The target is FliS, a flagellar secretion chaperone, here from Desulfovibrionales. The site considered is a helical surface that mixes nonpolar side chains with charged and polar ones.

Target sequence: MYSNAARAYFSTKVNTTSQEELVVMLFEAAIKFLEQAKIKIEEKDYQEKGNAISKTLDIIAELDSSLNTERGGEVAQNLHALYQFCQSRLLMANLKMDVQIIDEVIGMLKEVGSAFAEVIQSQKLK

The binder is an antibody Fv, starting from: VH: QVQLVQSGAEVKKPGASVKVSCKAFGYNFTGYWIHWVRQAPGQGLEWVGWISPDGDTTRYAQKFQGRVTMTRDTSISTAYMELSRLRSDDTAVYYCARTPLGPFFGMDSWGQGTMVTVSS VL: DIQMTQSPSSVSASVGDRVTIACQASQYVDSYLNWYQQRPGKAPQLLIYAASKLQSGVPSRFSGSGSGTDFTLTINSLQPEDFATYYCQQSWFYPSTFGGGTKLEIK

Structure prediction before any mutation:
């Protein structure tokens, strides 16, 4: 558990940083909405399941639009392919109410989100 | 360099189980999914399933559901496939392979294969 | 399950020839199609991913084309080391499925 001074310091660092930390927060939000969508499928609350999937699709679209595929090389092209795949899979999951497809997308978003989070964390530990 | 090294050949009797290991070298920061693919003698390739990079999620072809278990131990970069209640038609070379970022990408590195022979 | 139908099942060709291998999916798979080469006694090797993208280290005489349900692998100027079996694989639907293979024999 961090001291009050350490917490104040982290708050300042977060507030002055950065598009990368926003990206990690977007991955976390997308995953949270998908976990909610799974719960709403189990509850047969199809309106709220649709809303949760729609919010996730908006987040993925924002992540995709932030890529520079012209200059980003193979990594940017692979992320674009991942985002397009996730969007198509989520549309299928929404139509078929398929929790296993949602789990697949959660897994992919977790791996990419973790990679961004690791880079940000290592940059802070100088 | 990237390399997947599998455990050695196994000879089993019908009804037994087999556990094949796949140790990875040359890890990078993007997570890799591990697939298992088998090939019966003189036959084509058959997808068995995959395990996610953190090991939390698996997907199996329906014909193996209930008989296959895939696990991984990230501390030693090793994936495992266990197939139970073996039958003679499970005789095959079992390959592990990886995909970057997600399971829909191409399998860009393969293990050398593990021959599993099931005979009475 | 999605059936992947490869044709021909085998082909004999001479060094320097152009060889075309077809793969048809029983349902739409977009561009989520990969091609593998398997030499006798060896593990498969990725040639083409995402229908048309050449894997690093693969000679440029290999190319892939198609989308949706109909896909083609082309080998321009066949070489002796291209004697192998070739498989297509769709990765859009579960289970992921492979074609039956095309055995390429060099005359």
């Amino acid at each position: 558990m961090y001291s009050n001074a350490a917490r104040a310091y982290f708050s300042t660092k977060v507030n002055t940083t950065s598009q990368e930390e926003l990206v990690v927060m977007l991955f976390e939000a997308a995953i949270k909405f998908l976990e909610q969508a799974k719960i709403k499928i189990e509850e047969k609350d199809y309106q709220e399941k649709g809303n949760a999937i729609s919010k996730t699709l908006d987040i993925i679209a924002e992540l995709d639009s932030s890529l520079n595929t012209e200059r980003g090389g193979e990594v940017a092209q692979n992320l674009h392919a991942l985002y397009q795949f996730c969007q198509s899979r989520l549309l299928m999951a929404n139509l078929k109410m398929d929790v296993q497809i949602i789990d697949e997308v959660i897994g992919m978003l977790k791996e990419v989100g973790s990679a961004f989070a690791e880079v940000i964390q290592s940059q802070k530990l100088k | 360099q990237v390399q997947l090294v599998q455990s050695g050949a196994e000879v089993k009797k019908p009804g037994a189980s087999v556990k094949v290991s796949c140790k990875a070298f040359g890890y990078n920061f993007t997570g890799y999914w591990i697939h298992w693919v088998r090939q019966a003698p003189g036959q084509g390739l058959e997808w068995v399933g995959w395990i996610s990079p953190d090991g939390d999620t698996t997907r199996y072809a329906q014909k193996f559901q209930g008989r296959v278990t895939m696990t991984r131990d990230t501390s030693i970069s090793t994936a495992y496939m266990e197939l139970s209640r073996l039958r003679s038609d499970d005789t095959a070379v079992y390959y592990c392979a990886r995909t970057p970022l997600g399971p829909f990408f191409g399998m860009d590195s393969w293990g050398q294969g593990t021959m599993v022979t099931v005979s009475s | 399950d999605i059936q992947m139908t490869q044709s021909p099942s085998s082909v004999s060709a001479s060094v320097g020839d152009r060889v075309t291998i077809a793969c048809q999916a029983s349902q739409y798979v977009d561009s989520y199609l990969n091609w593998y080469q398997q030499r006798p006694g060896k593990a498969p090797q990725l040639l083409i991913y995402a229908a048309s993208k050449l894997q690093s280290g693969v000679p440029s005489r290999f190319s892939g084309s198609g989308s949706g349900t109909d896909f083609t692998l082309t080998i321009n100027s066949l070489q002796p080391e291209d004697f192998a079996t070739y498989y297509c694989q769709q990765s859009w639907f579960y289970p992921s499925t492979f074609g039956g293979g095309t055995k390429l024999e060099i005359k």

Binder residues carry H: for the heavy chain or L: for the light chain, and numbering is sequential along each chain. Residues without a prefix belong to the target, whose site lies mainly within E74 to M92 and E104 to V112. All structures and binding outcomes here are computed by a model, and none has been measured.

The first step, H:F29W/H:F104L, is predicted to bind worse than the starting design. It enlarges an aromatic residue in CDR-H1 and removes a ring from CDR-H3. The model places neither design reliably on the target, so contacts cannot explain the difference.

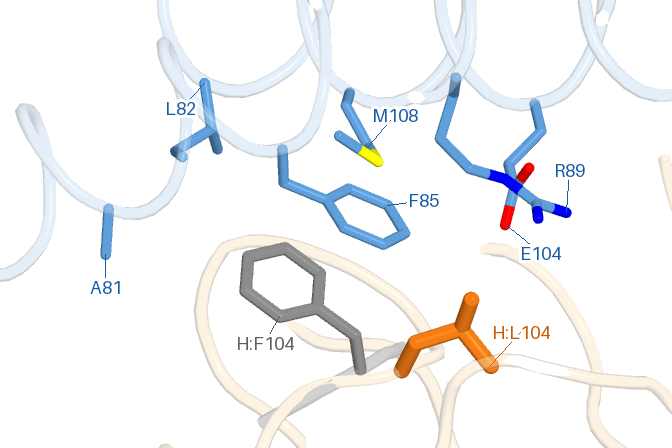
H:F104L near target A81, L82, F85 and M108, with the old side chain gray, the new one orange and target residues blue. Here and below, any dashes link polar atoms that lie close in one sampled model; the text goes by what most predictions agree on, which may be fewer bonds.

With L:Y32I, also made on the starting design, predicted affinity falls. A branched aliphatic side chain replaces a phenol ring in CDR-L1, but there is still no trustworthy pose to interpret. The tyrosine stays.

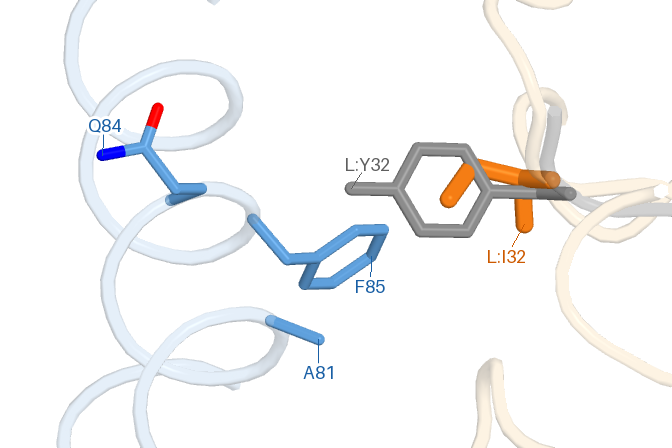
L:Y32I with target A81, Q84 and F85.

H:T57Y has a large positive predicted effect. The binder now takes a defined position, with this CDR-H2 tyrosine lying against D103, I106, G107 and K110 and hydrogen bonding to E35 and K110. Tyrosine reaches farther than threonine and offers a broad ring as well as a hydroxyl, which probably helps anchor the loop. This becomes the best design so far, and the next step builds on it.

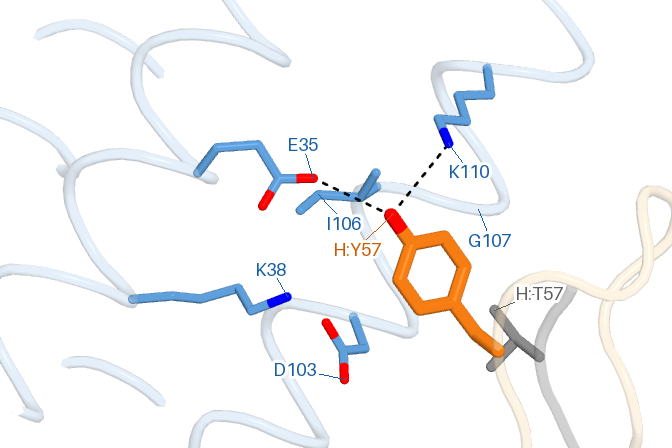
H:T57Y with target E35, D103, I106, G107 and K110.

H:R59Q is predicted to bind far worse. In CDR-H2, the arginine forms a salt bridge with D98, and both hydrogen bonds to Q100 and rests against it. The shorter, neutral glutamine only grazes Q100. Losing the charge pair and hydrogen bond is the likely cost, and arginine is retained.

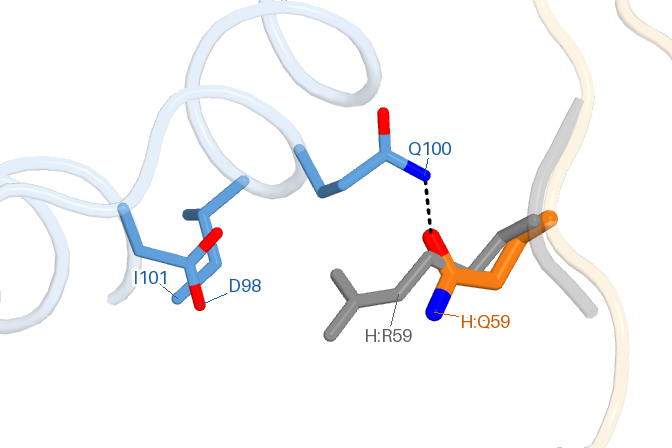
H:R59Q with target D98, Q100 and I101.

Predicted affinity rises with H:W33Y/H:D54S, and both substitutions are carried forward. The pose shifts. In CDR-H1, H:W33 lies against E104, G107 and M108, whereas the smaller tyrosine only brushes M108 and E111. In CDR-H2, H:D54 gives up a salt bridge with K110, and the serine hydrogen bonds to E111, with one bond involving backbone.

Nearby, H:S52 gains a hydrogen bond and close contact with E111. H:D56 loses its salt bridge with K110 and ends up near the like-charged E111, while H:W50 leaves E104 and H:Y57 leaves D103. The new bonds around E111 may outweigh these losses, but neither substitution can be credited alone.

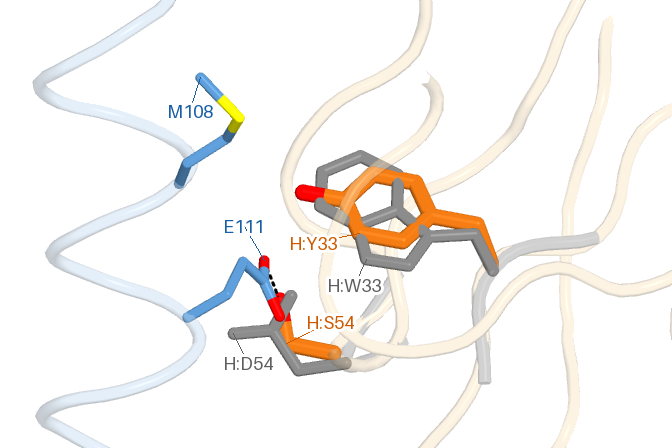
H:W33Y/H:D54S with target M108 and E111, the old binder overlaid on the new pose.

L:W92F leaves predicted binding about unchanged. The CDR-L3 tryptophan covers F85, S88, R89 and M92 and makes a backbone hydrogen bond to R89. Phenylalanine lacks that bond and the S88 contact but keeps the rest, while L:D30 picks up a hydrogen bond to S88. A smaller ring seems adequate, though with no clear gain the tryptophan stays.

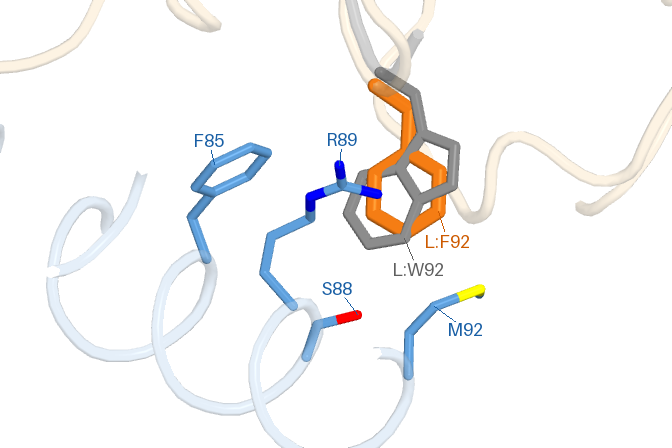
L:W92F with target F85, S88, R89 and M92.

H:L101F makes the design less likely to bind, by the model. The CDR-H3 leucine sits against N78 and L79. Phenylalanine touches V75 and N78 instead, and H:P100 also meets N78. The branched leucine, which is kept, may fit beside the nonpolar L79 better than a flat ring does.

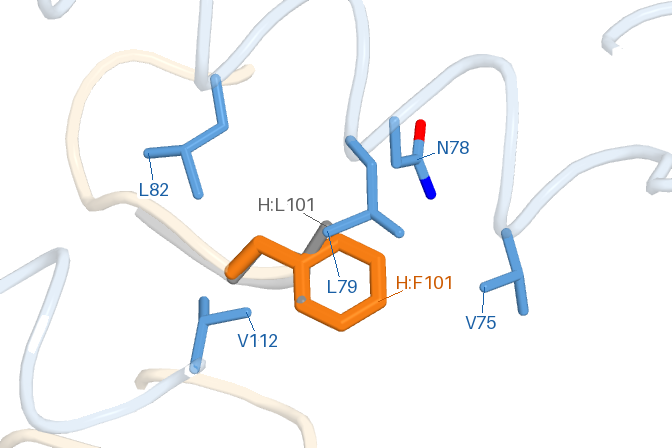
H:L101F with target V75, N78, L79 and L82.

For H:S52D, the predicted effect is strongly negative. The serine donates a hydrogen bond to E111, whereas aspartate confronts that glutamate with another negative charge. H:Y57 also loses G107, H:P103 loses M108, and H:D56 is no longer near E111. Repulsion plausibly pushes this part of the binder away, and the serine remains.

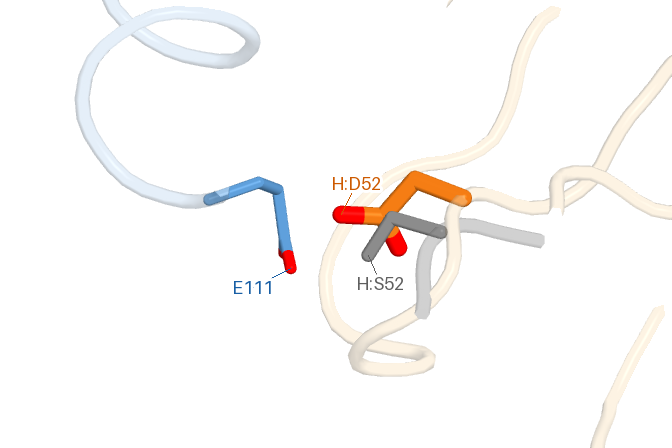
H:S52D with target E111.

L:W92E is predicted to bind worse and is set aside. Glutamate forms a salt bridge with R89 but gives up the tryptophan's broad contact across F85, S88, R89 and M92. Since phenylalanine is tolerated here, covering this partly nonpolar patch appears to matter more than pairing with its charge.

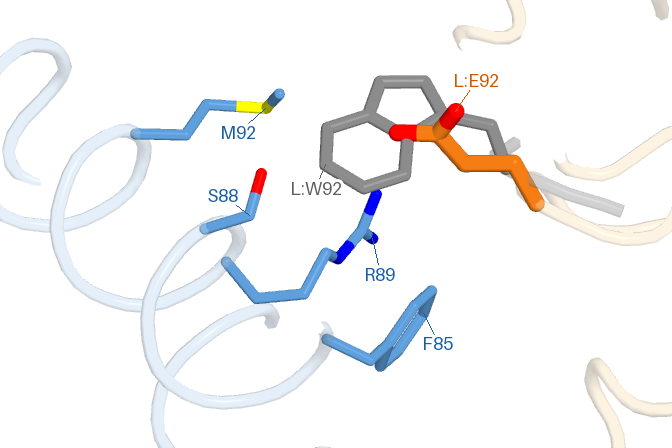
L:W92E with target F85, S88, R89 and M92.

With H:G31Y/H:Y57K, predicted affinity falls sharply. In the best design so far, H:G31 in CDR-H1 makes only glancing contact with Y2, and H:Y57 rests on G107 and E111. The variant has no reliable placement. Added bulk at the glycine, loss of the CDR-H2 ring, or both could be responsible, and neither change is kept.

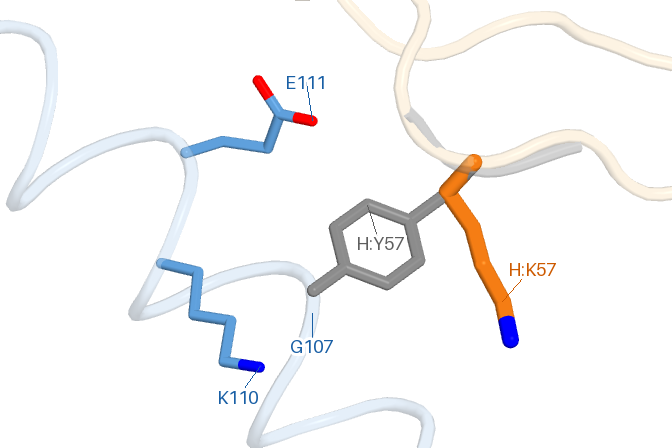
H:Y57K with target G107, K110 and E111.

The predicted effect of H:N28W is negative. This CDR-H1 asparagine lies against Y2 and S3 at the target's N terminus, while tryptophan contacts A115 instead. The new nonpolar contact apparently does not repay the lost ones, so asparagine stays.

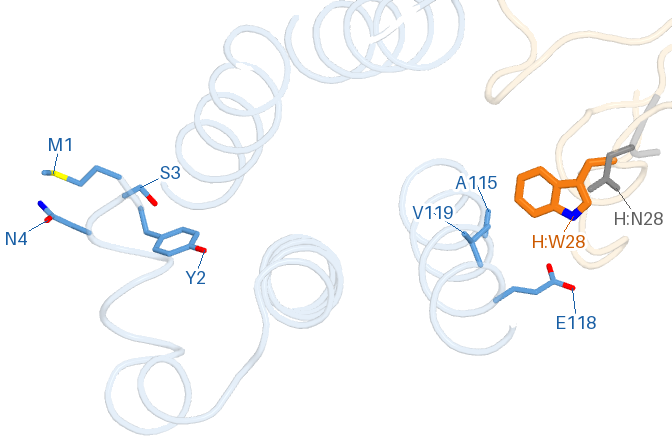
H:N28W with target Y2, S3, A115 and their neighbours.

H:T30M/H:S54R is far less likely to bind, by the model, and is dropped. Beforehand, H:T30 in CDR-H1 just reaches Y2 and H:S54 hydrogen bonds to E111. Afterwards, the pose is uncertain. Arginine might seem a natural partner for glutamate, but it may be too long for the serine's place. The methionine's share in the result is unknown.

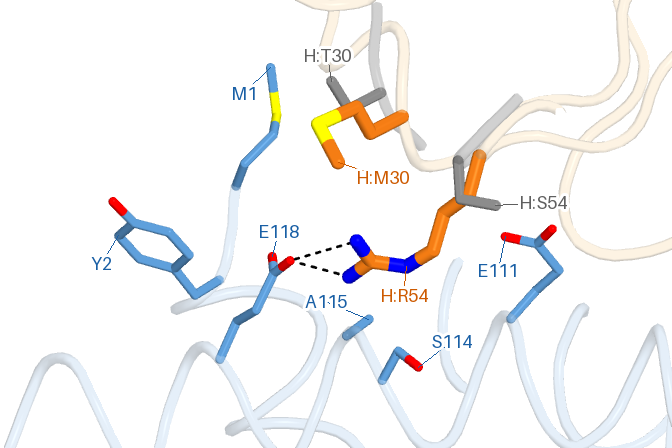
H:T30M/H:S54R with target Y2, E111, S114 and E118.

H:Y33R/H:F105T is predicted to bind far worse. It replaces the tyrosine that lightly touches M108 and E111 and the CDR-H3 phenylalanine that lies on N78 and A81. The model no longer settles on a pose. Exchanging two rings for more polar side chains may remove useful packing, though their effects cannot be separated. Both rings are retained.

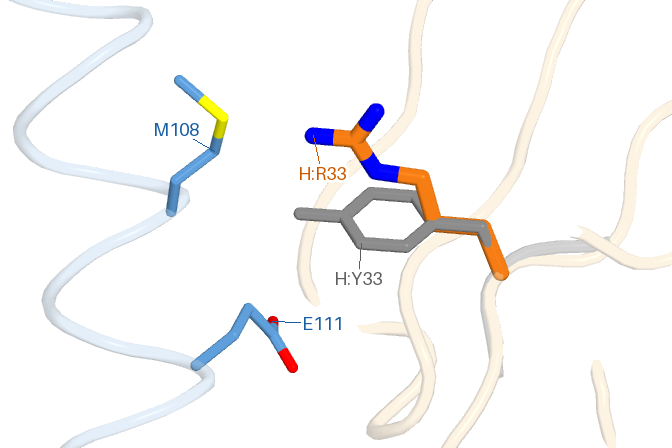
H:Y33R with target M108 and E111, the variant overlaid on the earlier design's pose.

With H:D56N/H:F105I, predicted affinity falls steeply, and the pair is not adopted. Asparagine removes a negative charge beside E111 and makes only faint contact there. Isoleucine loses N78 and scarcely reaches A81, although H:P100 gains contact with N78. Relieving repulsion should help in principle, so the lost ring is a plausible cause, but neither substitution is tested alone.

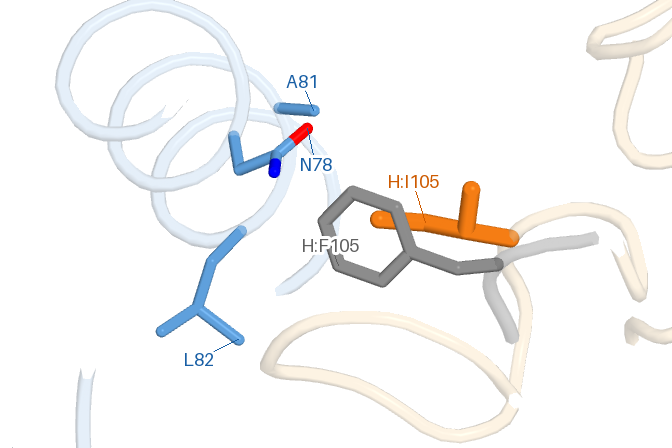
H:F105I with target N78, A81 and L82.

H:F104W has a large negative predicted effect. The CDR-H3 phenylalanine nestles among A81, L82, F85 and M108, a nonpolar cluster drawn from both stretches of the site. With tryptophan, no dependable pose emerges. The space may be too tight for the larger ring system, and phenylalanine stays.

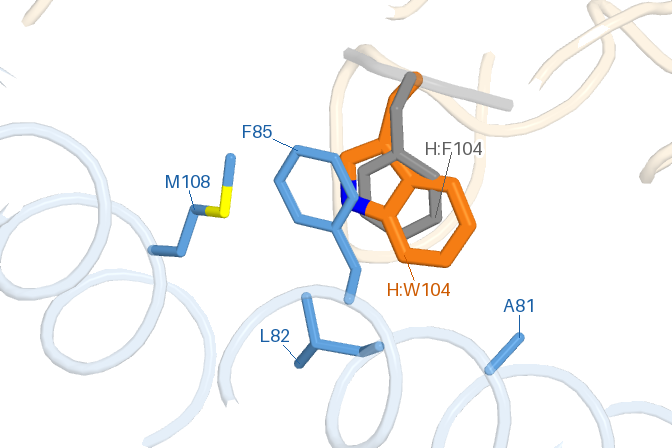
H:F104W with target A81, L82, F85 and M108.

L:D30E is predicted to bind better and joins the best design so far. The CDR-L1 aspartate only skims S88, and the glutamate, one methylene longer with the same charge, has no consistent target contact. The contacts do not explain this gain.

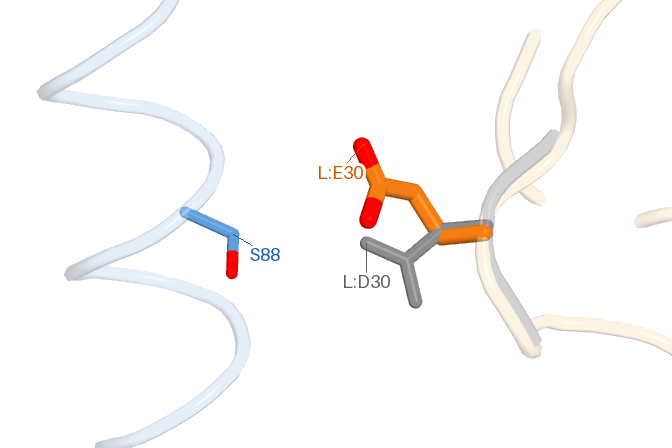
L:D30E with target S88.

H:Y57L makes binding far less likely, by the model, so tyrosine is kept. Leucine still meets G107 but loses E111, and H:D56 no longer lies near that glutamate. A nonpolar side chain alone seems insufficient, perhaps because it takes the long, flat tyrosine to span these neighbouring helical turns.

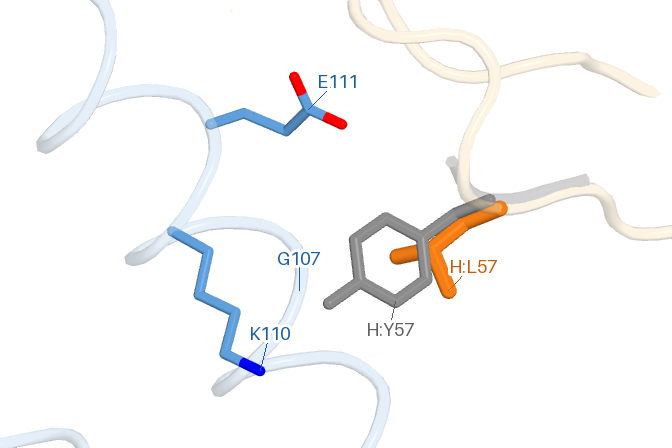
H:Y57L with target G107, K110 and E111.

The best design overall carries H:W33Y/H:D54S/H:T57Y/L:D30E. It is predicted to bind far better than the starting design, and its interface is modelled with confidence.

Its sequence is: VH: QVQLVQSGAEVKKPGASVKVSCKAFGYNFTGYYIHWVRQAPGQGLEWVGWISPSGDYTRYAQKFQGRVTMTRDTSISTAYMELSRLRSDDTAVYYCARTPLGPFFGMDSWGQGTMVTVSS VL: DIQMTQSPSSVSASVGDRVTIACQASQYVESYLNWYQQRPGKAPQLLIYAASKLQSGVPSRFSGSGSGTDFTLTINSLQPEDFATYYCQQSWFYPSTFGGGTKLEIK

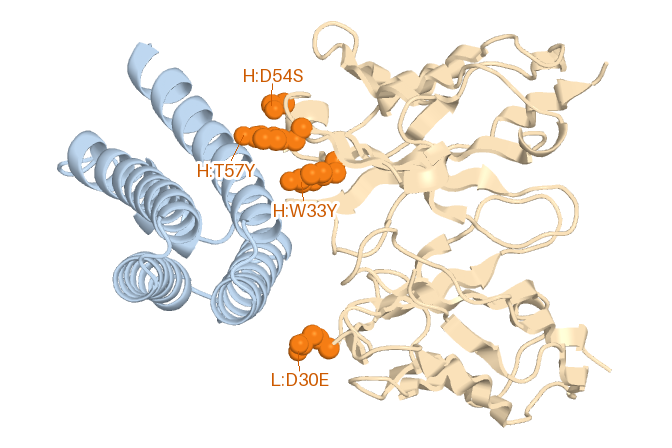
The whole final complex, with the target pale blue, the binder pale orange and side chains that differ from the start as orange spheres.

Against this target, the predictions favor a nonpolar CDR-H3 with well-matched shapes: leucine at H:101 against N78 and L79, proline at H:103 on M108, and phenylalanine at H:104 among A81, L82, F85 and M108. Phenylalanine at H:105 covers N78 and A81, though its support comes only from paired substitutions. Alongside them, L:92 does best with an aromatic ring, tryptophan or phenylalanine, over F85, R89 and M92.

In CDR-H2, they favor tyrosine at H:57 across G107 and E111, with small, neutral hydrogen-bond donors at H:52 and H:54 facing E111. Arginine is preferred to glutamine at H:59, at least in the earlier pose, and glutamate to aspartate at L:30, for no evident structural reason. The changes to avoid are a negative charge at H:52, bulkier rings at H:101 or H:104, and trading aromatic coverage for leucine at H:57 or a lone salt bridge at L:92. Like charges remain between H:D56 and E111 and between H:D108 and E74, and whether removing either alone would raise predicted affinity is untested.